A binder for this site had to solve a mixed chemical problem. An exposed loop offered backbone groups and polar side chains that needed partners to replace water, while the neighbouring helices set small hydrophobic patches beside charged residues. The target was a PadR N-terminal domain-containing transcription regulator from Bacteroidota, and the binder was a nanobody.

Target sequence: MSEYSLGSLEETILVIVLMKEESYGVEIAKVYENHVKQSISLPAIHIVLKRLEKKGLVKSSFGEPTPERGGKRKKYYQGTPAGYRIAQELQQRRSEMWSLVPKTSLQYGLI

Starting nanobody: EVQLVESGGGVVQPGGSLRLSCVASRIISDDDVMAWYRQTPGNQRDWLATILLDGDTYYADSVKGRFTVSRDNAKNTVYLQMNSLRPEDTALYYCRDEIDDYWGQGTLVTVSS

Numbering runs sequentially along each chain rather than following an antibody scheme. Every structure here, and every gain, loss or tie, was computed rather than measured. Each mutant was built from the incumbent, the best design so far, and compared with it.

Adding glutamine in place of Thr50 and valine in place of Glu98 was predicted to make binding weaker. Thr50, in CDR2, had hydrogen-bonded to target Ser41. Glu98, in CDR3, had bonded to that serine's side chain and backbone while resting against target Ala44. Valine's side chain cannot hydrogen-bond, a possible cost, but the mutant could not be placed reliably on the target.

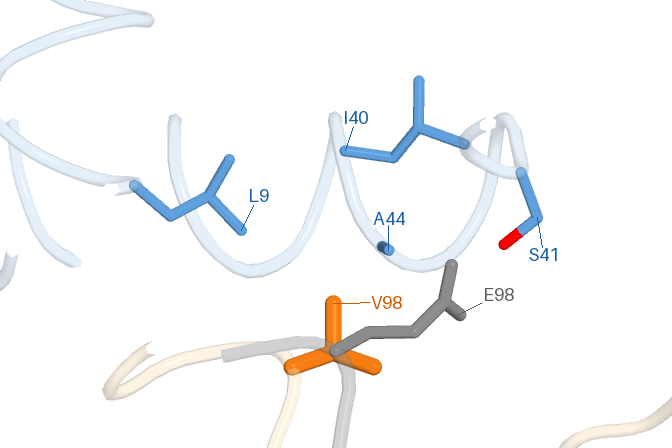
Valine in place of Glu98 near target Ser41 and Ala44, with the old side chain gray, the new one orange and target residues blue. The close-ups each come from a single predicted structure, whose polar contacts are dashed; the text counts only contacts that most of the models share.

When introduced together, isoleucine in place of Thr50 and glutamate in place of Tyr58 had little predicted effect on binding. CDR2's Tyr58 had lain against target Pro43. Removing both this ring and the hydroxyl that served target Ser41 might have seemed costly, and an uncertain pose left the tie unexplained. The starting design stayed.

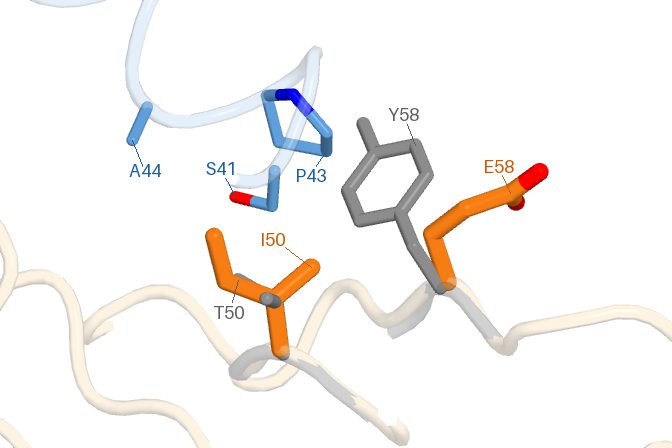
Isoleucine 50 and glutamate 58 overlaid on the incumbent's pose, near target Ser41 and Pro43.

The next mutant carried proline in place of Leu52 and aspartate in place of Glu98. The predicted outcome was a decline. Leu52, in CDR2, had only grazed target Ile47. Aspartate kept the charge but perhaps fell short of target Ser41, and proline may have strained the backbone; no dependable model settled the matter.

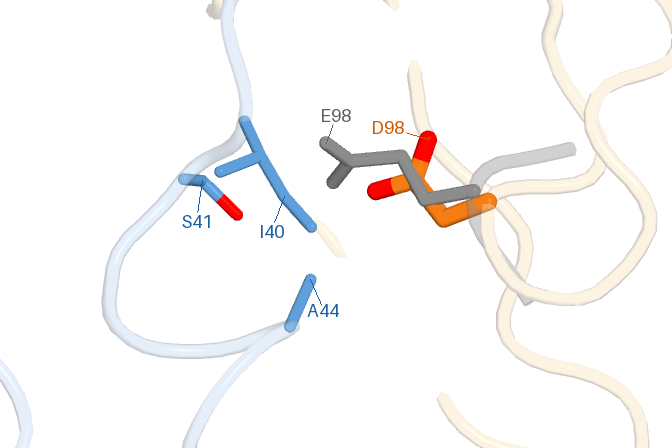
Aspartate in place of Glu98, near target Ser41 and Ala44.

Adding lysine in place of Glu98 and aspartate in place of Ile99 was expected to weaken binding. The new contacts were unresolved. Chemically, lysine replaced an acceptor with a donor beside target Ser41, while aspartate put a charge where CDR3's Ile99 had covered hydrophobic target Ile47. Either could have been unfavorable.

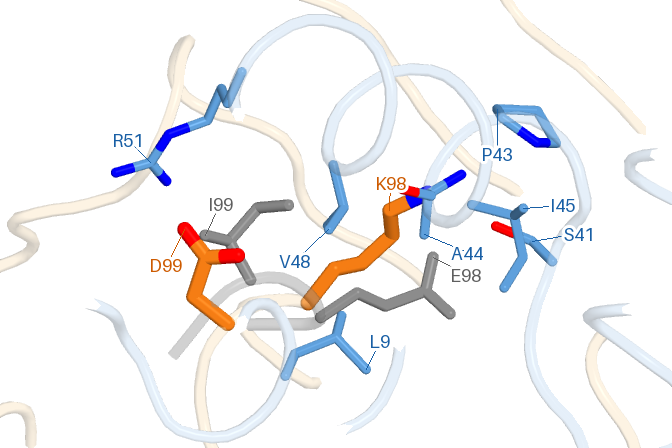
Lysine 98 and aspartate 99 overlaid on the incumbent's pose, near target Ser41, Ala44 and Val48.

Introduced as a pair, proline in place of Leu52 and methionine in place of Glu98 impaired predicted binding. Methionine had the reach of glutamate without the oxygens that had engaged target Ser41. The pose was doubtful, however, and the proline remained an equally possible cause.

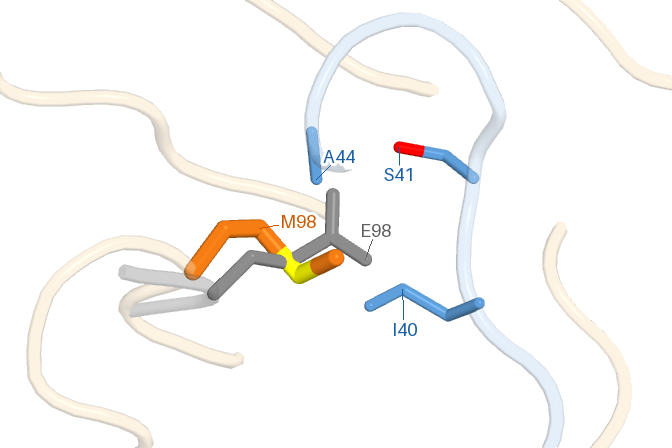
Methionine in place of Glu98, near target Ser41 and Ala44.

Another mutant had glycine in place of Thr50 and isoleucine in place of Tyr58. The computed result was a decline, with no trustworthy pose. Glycine may have left a gap beside target Ser41, and branched isoleucine may have fitted target Pro43 less well than a flat ring.

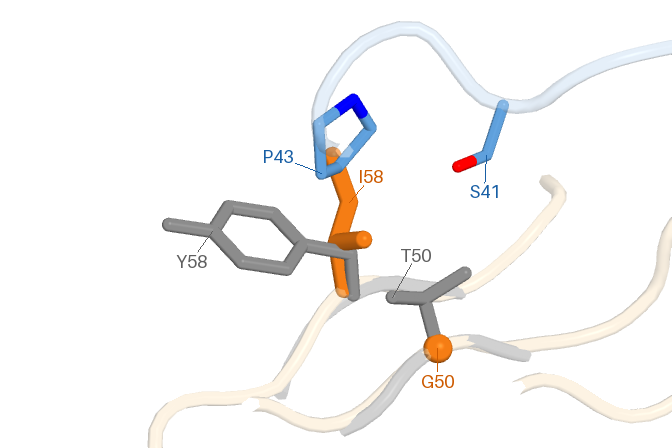
Glycine 50 and isoleucine 58 overlaid on the incumbent's pose, near target Ser41 and Pro43.

Adding phenylalanine in place of Tyr58 and tryptophan in place of Arg96 was predicted to loosen binding. Arg96, in CDR3, had hydrogen-bonded to target Tyr32 and the backbone of target Ser39. Phenylalanine preserved a ring for target Pro43, whereas rigid tryptophan might have crowded the target loop, though the placement was too uncertain to tell.

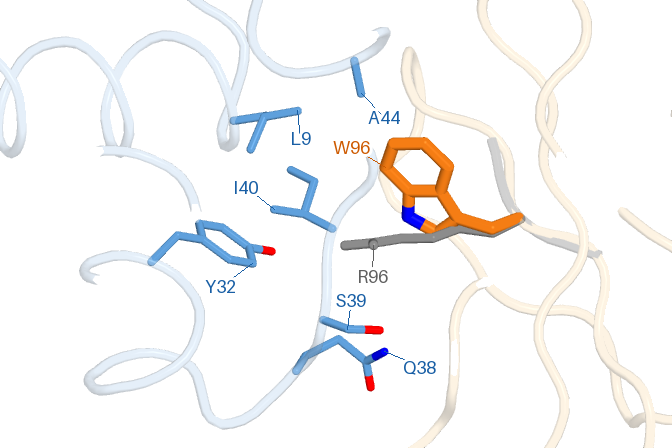
Tryptophan 96 overlaid on the incumbent's pose, near target Tyr32, Gln38 and Ser39.

When introduced together, glutamate in place of Asp31 and phenylalanine in place of Thr50 reduced predicted binding. Asp31, in CDR1, had formed a salt bridge with target Arg51. Glutamate retained that charge at greater length, while phenylalanine may have been too large beside target Ser41. No firm pose supported either explanation.

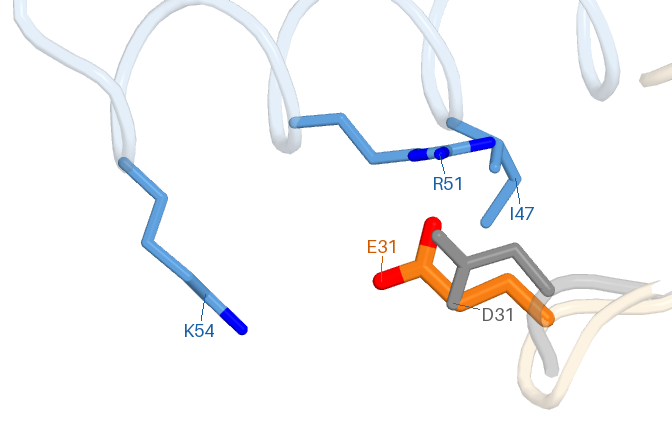
Glutamate 31 overlaid on the incumbent's pose, near target Ile47, Arg51 and Lys54.

The binder next received threonine in place of Leu52 and glutamine in place of Glu98. The modelled outcome was a decline, without a settled pose. Threonine reduced hydrophobic surface near target Ile47. Glutamine nearly matched glutamate's shape, but a neutral amide generally accepts hydrogen bonds less strongly, which may have mattered at target Ser41.

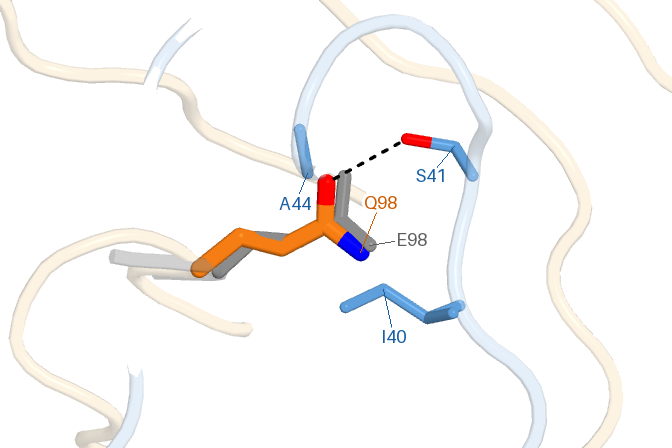
Glutamine in place of Glu98, near target Ser41 and Ala44.

Adding phenylalanine in place of Tyr58 and aspartate in place of Glu98 was expected to make binding weaker. Both mutations were conservative, removing only a hydroxyl near target Pro43 and a methylene near target Ser41. The new geometry was unclear, but the accumulating losses suggested that position 98 needed both length and charge.

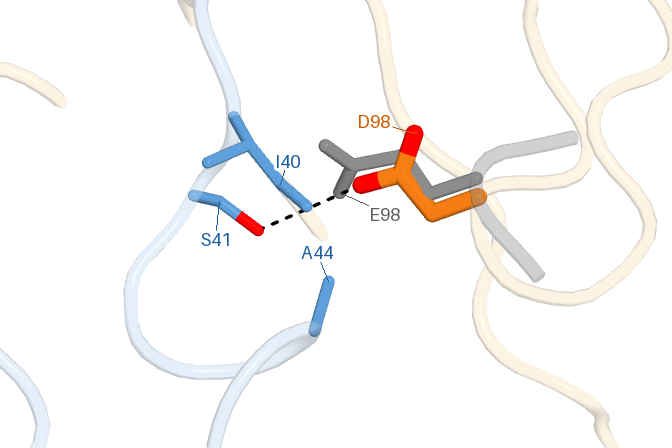
Aspartate in place of Glu98, beside target Ile40, Ser41 and Ala44.

Brought in together, methionine in place of Tyr58 and valine in place of Ile99 impaired predicted binding. Both kept nonpolar surface available for target Pro43 and Ile47. Losing the ring might have mattered, but with no reliable complex the contacts offered no explanation.

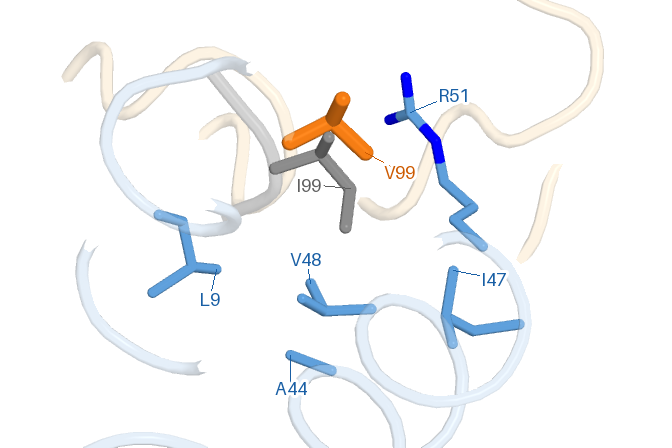
Valine 99 overlaid on the incumbent's pose, near target Ala44, Ile47 and Val48.

A further mutant carried histidine in place of Tyr58 and serine in place of Arg96. The predicted outcome was an improvement, and it became the incumbent. Histidine still lay against target Pro43, while serine gave up the arginine's bonds and had no stable partner. Elsewhere, binder Gln44 gained a hydrogen bond to target Glu33, and binder Asp100 a salt bridge to target Arg51. Binder Arg45 exchanged its backbone bonds to target Gln38 and Ser39 for a side-chain bond to Gln38. The smaller residues perhaps let the interface resettle, though neither could be credited alone.

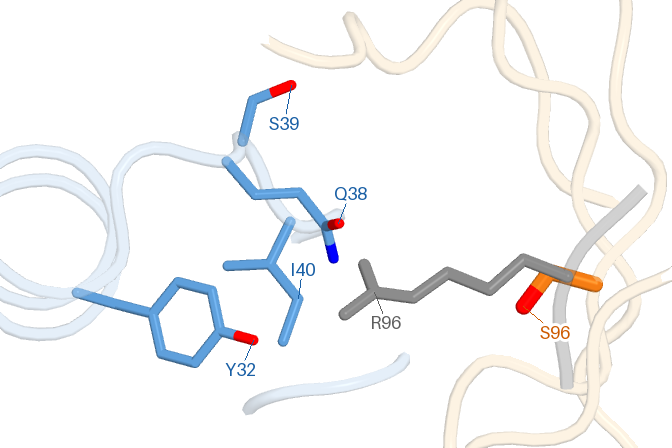
Serine in place of Arg96, near target Tyr32, Gln38 and Ser39.

Adding glycine in place of Asp31 and phenylalanine in place of Leu52 was predicted to make binding much weaker. In this incumbent, Asp31 touched target Ile47 and paired with Arg51, while Leu52 brushed target Pro43. Glycine may have made CDR1 too flexible, or phenylalanine may have been too bulky; the pose was too unsure to distinguish them.

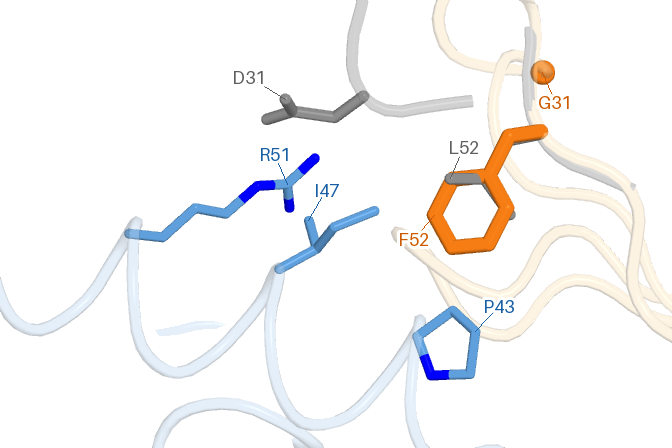
Glycine 31 and phenylalanine 52 overlaid on the incumbent's pose, near target Pro43, Ile47 and Arg51.

When introduced together, valine in place of Ile99 and tyrosine in place of Asp101 improved predicted binding, and both were kept. Valine retained isoleucine's contacts with target Ala44, Ile47 and Val48 and added Arg51. CDR3's Asp101 had lacked a partner, whereas tyrosine skimmed target Ser8, Tyr32 and Gln38. Binder Gln44 now leaned on target Gln38, and binder Arg45 bonded backbone to backbone with target Ser39. Valine had earlier appeared in a losing pair, so context evidently mattered.

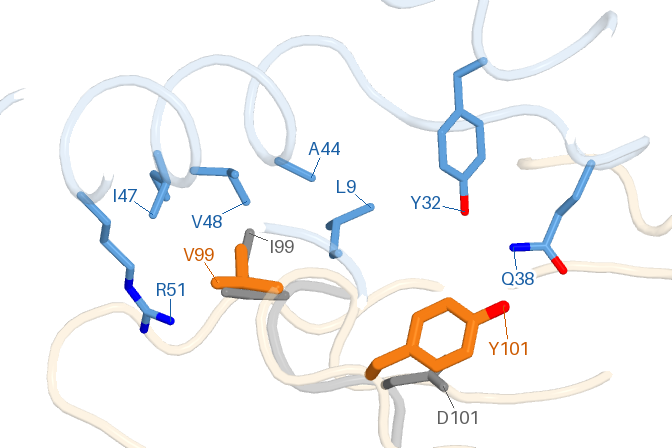
Valine in place of Ile99 and tyrosine in place of Asp101, near target Tyr32, Gln38, Ile47 and Arg51.

CDR1 then received tyrosine in place of Ser29 and tyrosine in place of Val33. The computed outcome was a steep decline. Ser29 had hydrogen-bonded to target Arg51, and Val33 had sat against target Ile47. The large rings plausibly crowded this helix, although no credible pose emerged.

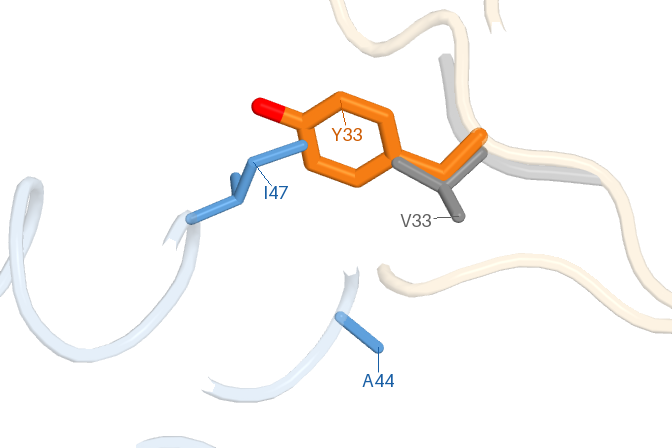
Tyrosine 33 overlaid on the incumbent's pose, near target Ala44 and Ile47.

Adding alanine in place of Val33 and serine in place of Asp54 was expected to leave binding about the same. Alanine only just reached target Ile47, and CDR2 position 54 had no lasting contact either way. Binder Asp31 also stopped packing against target Arg51. That lost packing apparently mattered little, and the incumbent stayed.

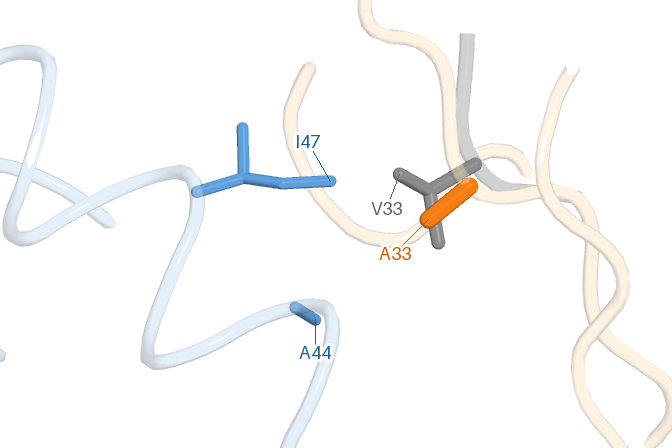
Alanine in place of Val33, near target Ala44 and Ile47.

Introduced together, isoleucine in place of Asp31 and alanine in place of Val33 greatly improved predicted binding, and both were kept. Isoleucine held no steady contact, and alanine again only grazed target Ile47. Instead, binder Asp32 took over, resting on Ile47 and forming the salt bridge to target Arg51. Binder Leu52 settled onto target Pro43, while binder Val99 lost target Val48. A rearrangement of CDR1 probably contributed. The alanine had brought no gain alongside serine 54, but the isoleucine was never tested alone.

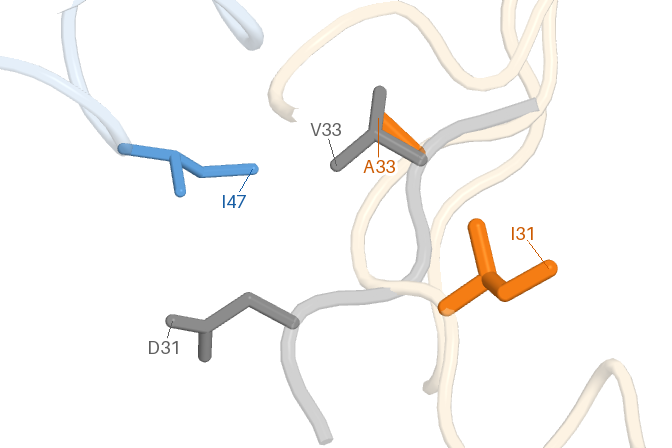
Isoleucine in place of Asp31 and alanine in place of Val33 near target Ile47, with the old binder overlaid on the new pose.

This last mutant was the best overall, with a confidently modelled interface and predicted binding far better than at the start. It carried forward Ile31, Ala33, His58, Ser96, Val99 and Tyr101.

Final nanobody: EVQLVESGGGVVQPGGSLRLSCVASRIISDIDAMAWYRQTPGNQRDWLATILLDGDTHYADSVKGRFTVSRDNAKNTVYLQMNSLRPEDTALYYCSDEVDYYWGQGTLVTVSS

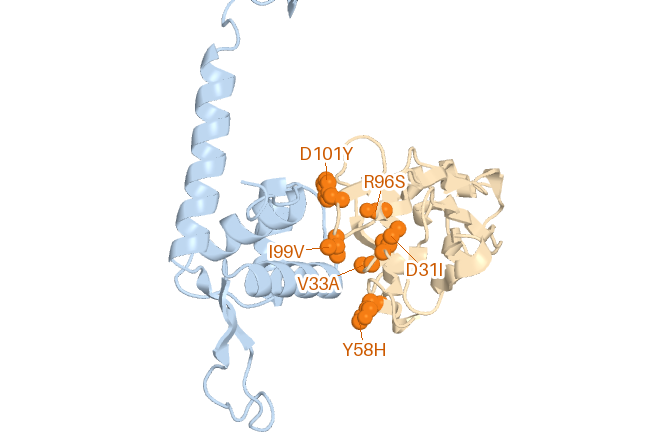
The final complex, with the target pale blue, the binder pale orange and side chains that differ from the start as orange spheres.

The predictions favored polar partners for the target's loop. Binder Glu98 and Thr50 hydrogen-bonded to target Ser41, and framework Tyr37, Arg45 and Trp47 bonded to target Ser39. Target Gln38 was enclosed by binder Tyr37, Gln44, Arg45 and Trp103. Gln44 also bonded to target Glu33, where the like charge of binder Asp46 remained a possible liability.

Along the adjoining helix, the models favored compact packing and acidic partners: binder Leu52 and His58 on target Pro43, binder Val99 on target Ala44 and Ile47, and binder Asp32 and Asp100 against target Arg51. Small side chains were accepted at binder positions 33 and 96, and position 31 needed no charge once its neighbor supplied one. Although mutations always came in pairs, the predictions argued against replacing Glu98, putting a charge at binder position 99, or forcing large aromatic rings into positions 29, 33, 50, 52 or 96.